# A nanobody against a Paraburkholderia acyl carrier protein

The target was acyl carrier protein/NADH dehydrogenase (ubiquinone) 1 alpha/beta subcomplex 1 from Paraburkholderia caballeronis.

Target sequence: MDAQSQPAPPLPQTVFDIVAMVLRCDAASLSSTTHLFNDLHVDSLNALEILIELEDAFAIEIGTDDAKKMQTLADVVALVTRMRAQPAQ

Starting nanobody, numbered sequentially: QVQLQESGGGLVQPGGSLRLSCIASGRTSSINVMGWFRQVPGKERTFVSGIRLSDDRTYYVNSVKGRFTISRDRAKNTVYLQMNSLKPEDTAVYYCAALDPGSGFGYWGQGTQVTVSS

All structures and binding changes described here were computer predictions, not laboratory measurements.

## CDR3 and CDR2

Round 1 made L99K in CDR3, which increased the binder's predicted affinity. The starting design had no reliable pose, whereas K99 lay against target I52 and E53 and formed a salt bridge with E53. Lysine plausibly suited both neighbours, with its hydrocarbon stem and charged tip. This variant became the template.

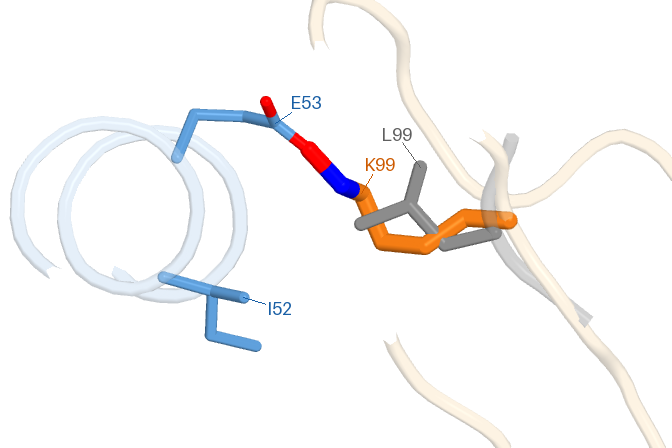
L99K beside target I52 and E53, with the old binder overlaid on the new pose, the old side chain gray, the new orange and target residues blue. Throughout, dashed lines are the polar contacts of just the one model drawn; a bond that most other predictions lack is treated as absent in the text.

With R57E in CDR2, round 2 was predicted to fall far below the template. R57 had formed a salt bridge with target E55, rested on E61 and hydrogen-bonded to the I62 backbone. Glutamate, probably repelled by these acidic surroundings, left no dependable pose.

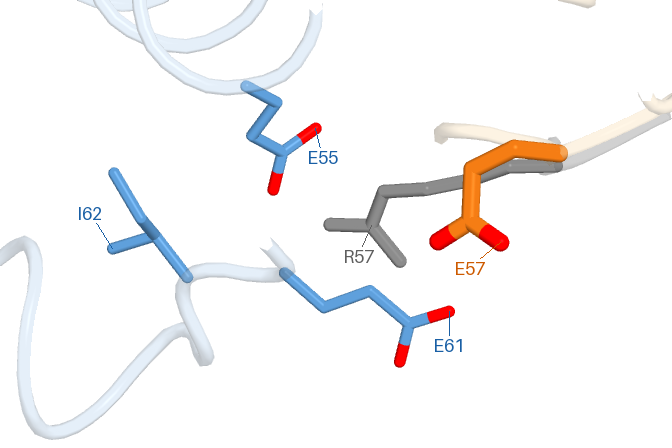
R57E with target E55, E61 and I62.

Once F105H was made in CDR3 in round 3, the modelled grip was about the same. F105 had leaned on target E49, but histidine found no stable contact. The binder shifted, gaining packing on target S44 and L45 while losing polar bonds to E53 and D56, changes that may have cancelled out. The template kept F105.

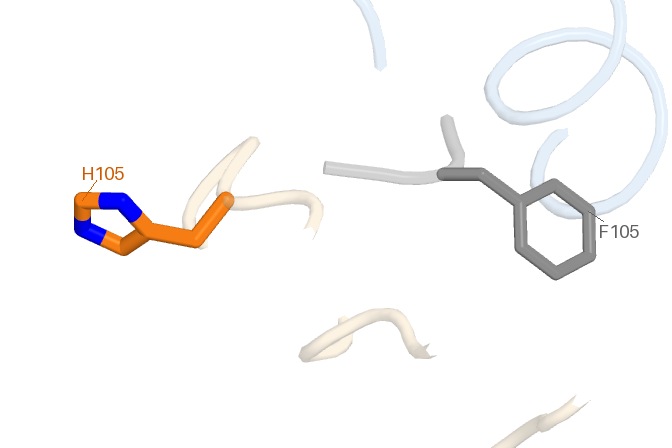
F105H, with the old binder overlaid on the new pose.

Round 4 tested Y59R in CDR2, and the computed verdict was neutral. Y59 had packed on target L48, I52 and E55 and hydrogen-bonded to E55. In a different pose, arginine covered L48, L51 and I52, formed a salt bridge with E55 and bonded to the I62 backbone. Both residues apparently supplied a workable mix of nonpolar surface and polar tip. Y59 stayed.

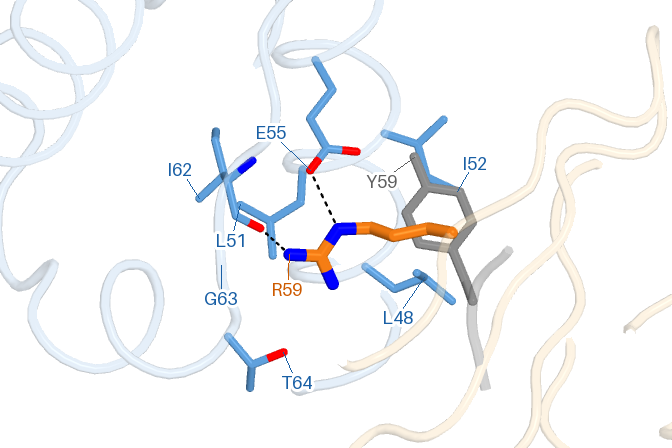
Y59R with target L48, L51, I52, E55 and I62 to T64.

## The middle of CDR3 and the CDR2 arginines

In round 5, G102S greatly improved predicted binding and entered the template. The backbone hydrogen bond at this position moved from target E53 to R24, which the binder's S103 backbone also reached. Binder R52 gained a salt bridge with target D56, and binder K99 packed on target E49. Since the serine bonded through its backbone, it may have helped by restricting a flexible loop.

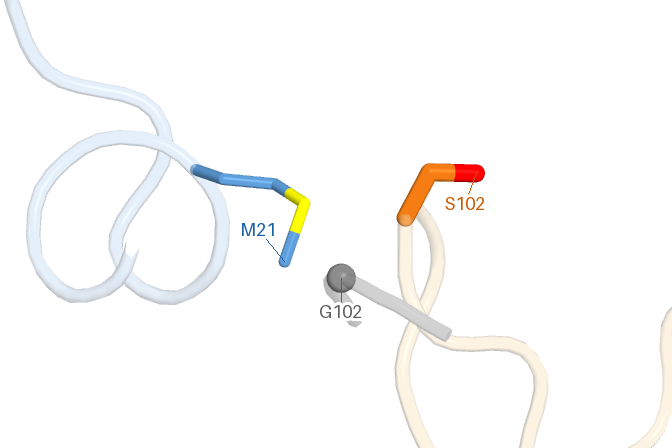
G102S near target M21, with the old binder overlaid on the new pose.

R57Y, in round 6, sharply decreased predicted affinity. Arginine's salt bridge with target E55 and packing on E61 gave way to an uncertain pose, suggesting that bulk and a hydroxyl could not replace its charge.

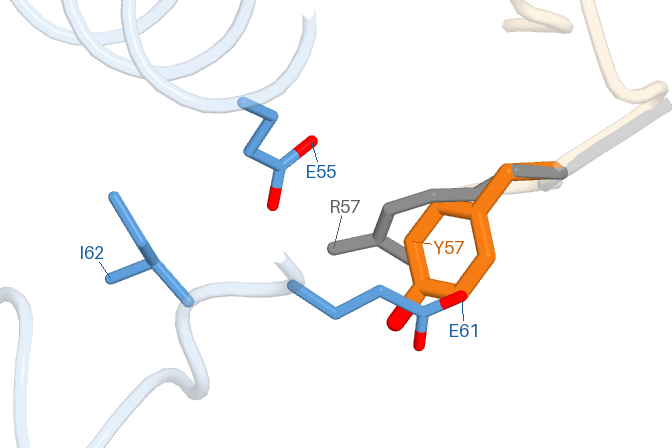
R57Y with target E55, E61 and I62, the variant overlaid on the template's pose.

With R52M+F105I, round 7 appeared far weaker than the template in prediction, and no credible pose emerged. R52 in CDR2 had bridged target E55 and D56. F105 by now packed on target L45, L48, E49 and I52, with a backbone hydrogen bond to E49. Losing either the charge or the ring could have been responsible.

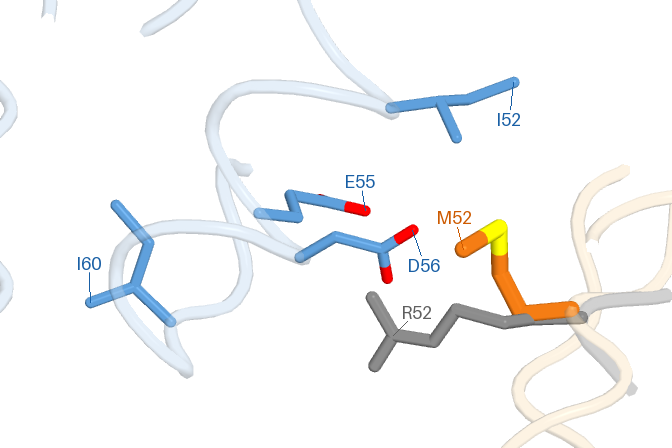
R52M with target I52, E55, D56 and I60, the variant overlaid on the template's pose.

Once P101A was made in round 8, the expected grip loosened. Proline had packed on target E53, which alanine only grazed. Binder R52 also lost its salt bridge to target E55, and binder S103 its bond to target R24. Proline's rigidity may have held the loop in place.

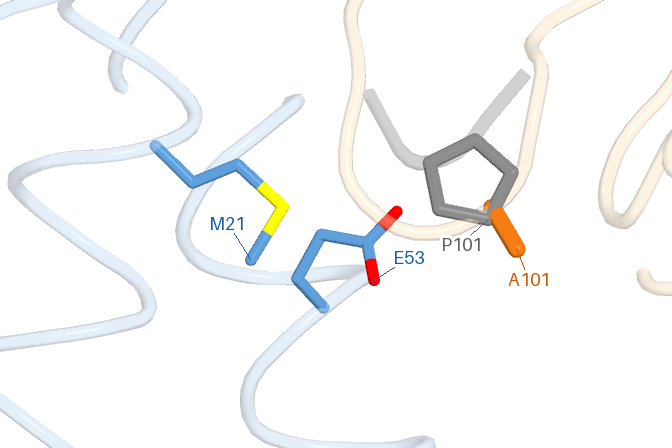
P101A with target M21 and E53.

Round 9 tested R57A+F105L, and the computed verdict was strongly detrimental, with no trustworthy pose. The pair removed both the arginine that met target E55 and E61 and the ring that covered target L45, L48, E49 and I52, so their effects could not be separated.

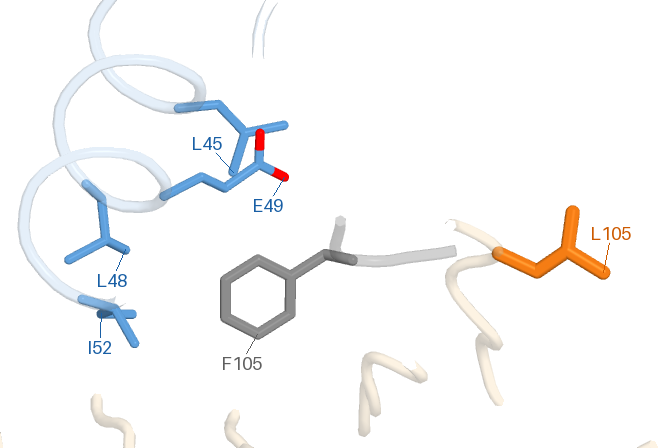
F105L with target L45, L48, E49 and I52, the variant overlaid on the template's pose.

In round 10, N32H+R52N greatly impaired predicted binding. N32 in CDR1 had hydrogen-bonded to target E53 and D56, while histidine reached only D56. At binder position 52, salt bridges with target E55 and D56 dwindled to hydrogen bonding with D56. The binder's S102 backbone gained target E53, but its S103 lost R24. Weaker pairing with the acids was a likely cause, though neither mutation was tested alone.

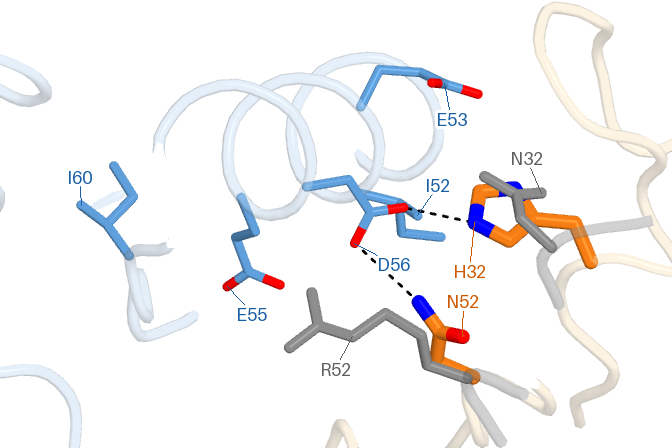
N32H+R52N with target I52, E53, E55, D56 and I60.

## CDR3 positions 100 to 105, and position 57

D100L+G104N, in round 11, increased predicted affinity, and both joined the template. D100 had made no lasting contact, and leucine merely brushed target E53. Where G104 had skimmed target R24 and E49, asparagine hydrogen-bonded to both and to the V22 backbone, and packed on E49. Binder framework F47 engaged target S44, and the binder's S102 backbone bonded to target E53, although its S103 lost R24. The new amide bonds offered one explanation, but removing a negative charge near an acidic surface could also have helped.

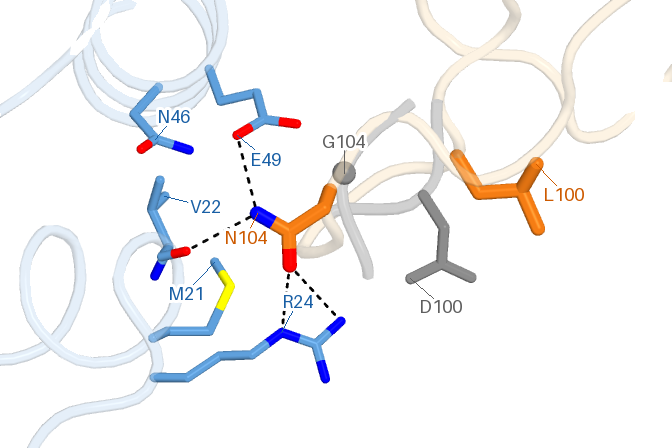
D100L+G104N with target M21, V22, R24, N46 and E49.

With R57N, round 12 was predicted to underperform the template by a wide margin. Asparagine hardly reached target E55 and E61, giving up arginine's packing, its E55 salt bridge and its bond to the I62 backbone. As with glutamate and tyrosine, the missing feature seemed to be a far-reaching positive charge.

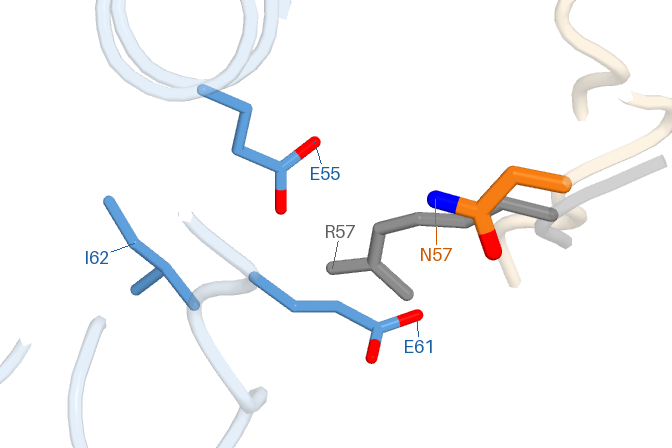
R57N with target E55, E61 and I62.

Once F105W was made in round 13, the modelled grip became much looser. Phenylalanine had nestled among target L45, L48, E49 and I52, but tryptophan only grazed E49, and binder F47 let go of target S44. The larger ring probably did not fit. Histidine had been tolerated in an earlier template, before F105 made this broad contact.

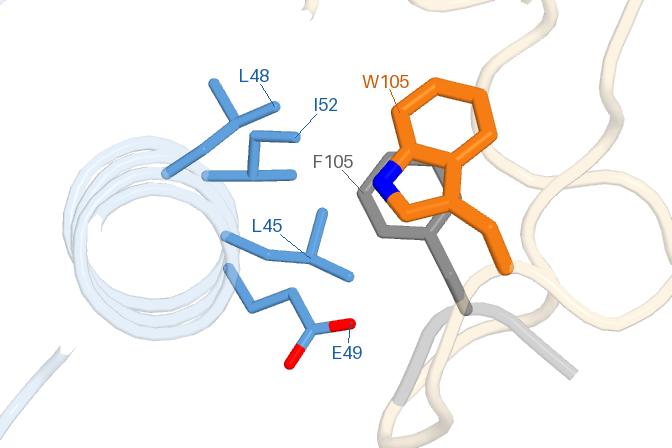
F105W with target L45, L48, E49 and I52.

Round 14 tested S103W, and the computed verdict was detrimental. The S103 backbone had by then bonded to target E53. Tryptophan lost that bond and made only glancing contact with target M21 and E53, so its bulk may have displaced the loop without adding useful packing.

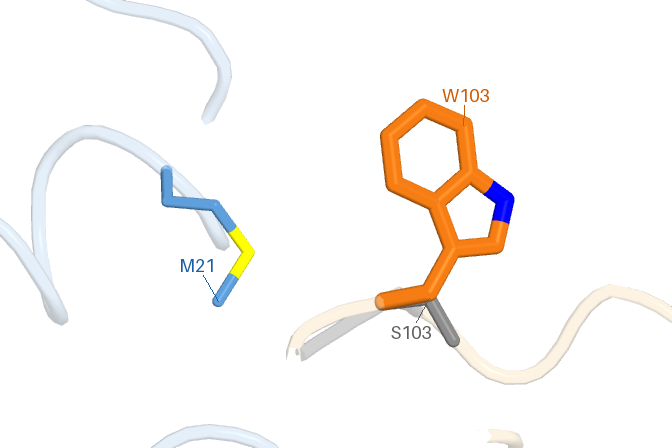
S103W near target M21.

In round 15, L100T+F105N severely impaired predicted binding. Neither new residue held a contact, and the pose shifted, with binder F37 replacing F47 against target S44. L100 had scarcely touched target E53, so the loss of F105's broad packing was the likelier cause, though it was not isolated.

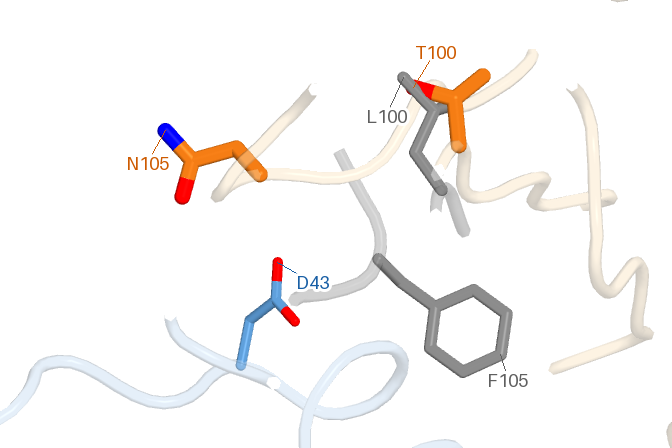
L100T+F105N with target D43, the old binder overlaid on the new pose.

S103F+N104M, in round 16, greatly decreased predicted affinity. Phenylalanine lost serine's backbone bond to target E53. Methionine still packed on target E49 but lacked asparagine's hydrogen bonds to V22, R24 and E49, and binder F47 left target S44. Together, the nonpolar replacements seemed poorly suited to this polar patch.

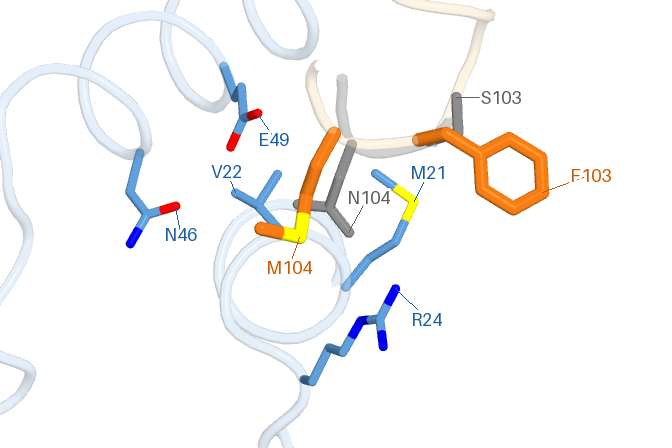
S103F+N104M with target M21, V22, R24, N46 and E49.

With S102R+F105S, round 17 was predicted to fall far short of the template. Arginine packed on target M21, and the backbone bond at this position switched from target E53 to R24. Serine kept none of F105's contacts. The binder shifted, and fresh packing on target S44, L48 and I52 apparently failed to compensate. Either mutation could have contributed.

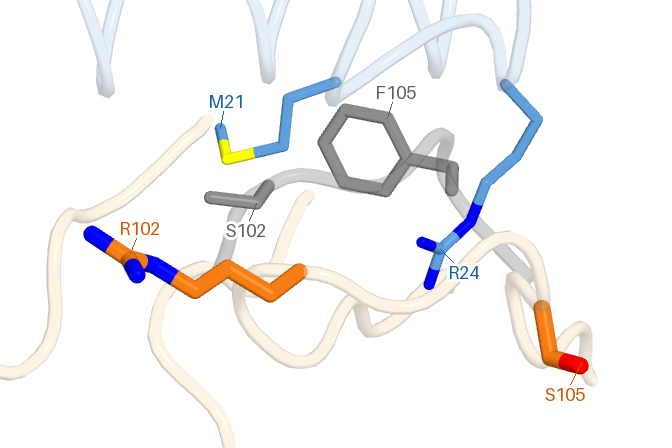
S102R+F105S with target M21 and R24, the old binder overlaid on the new pose.

## The whole interface

The best design was the round 11 template, L99K+D100L+G102S+G104N. It had a confidently modelled interface and far better predicted binding than the start.

Final sequence: QVQLQESGGGLVQPGGSLRLSCIASGRTSSINVMGWFRQVPGKERTFVSGIRLSDDRTYYVNSVKGRFTISRDRAKNTVYLQMNSLKPEDTAVYYCAAKLPSSNFGYWGQGTQVTVSS

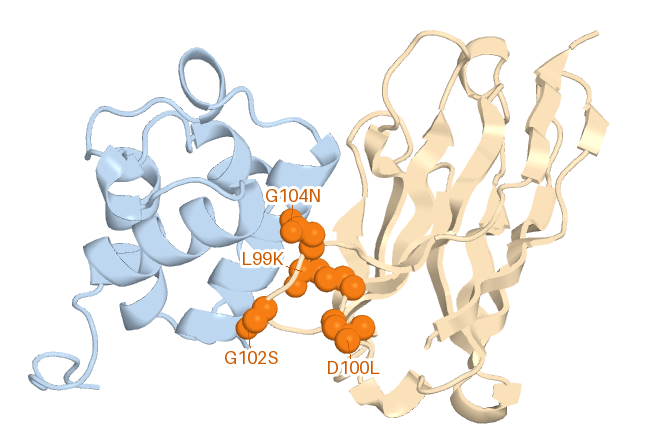
The final complex, with the target pale blue, the binder pale orange and side chains that differ from the start as orange spheres.

The predictions favored positive side chains facing the target's acids: binder K99 at target E53, binder R52 at target E55 and D56, and above all binder R57 at target E55 and E61. They also favored covering the target's helical L45, L48, L51 and I52 with a phenylalanine at binder position 105, supported by V33, F37, F47, W108 and Y59, the last of which tolerated arginine.

In the binder's CDR3, the preferred arrangement was a rigid P101, small serines at 102 and 103 with backbones bonded to target E53, and an amide at 104 reaching target V22, R24 and E49. L100 arrived with N104, and its own value remained unknown.

The predictions argued against neutral or acidic replacements for the binder's R57, a larger ring at 105 and bulky aromatics at 103. Combinations that removed binder R52 or N104, or put a nonaromatic residue at 105, also fared poorly.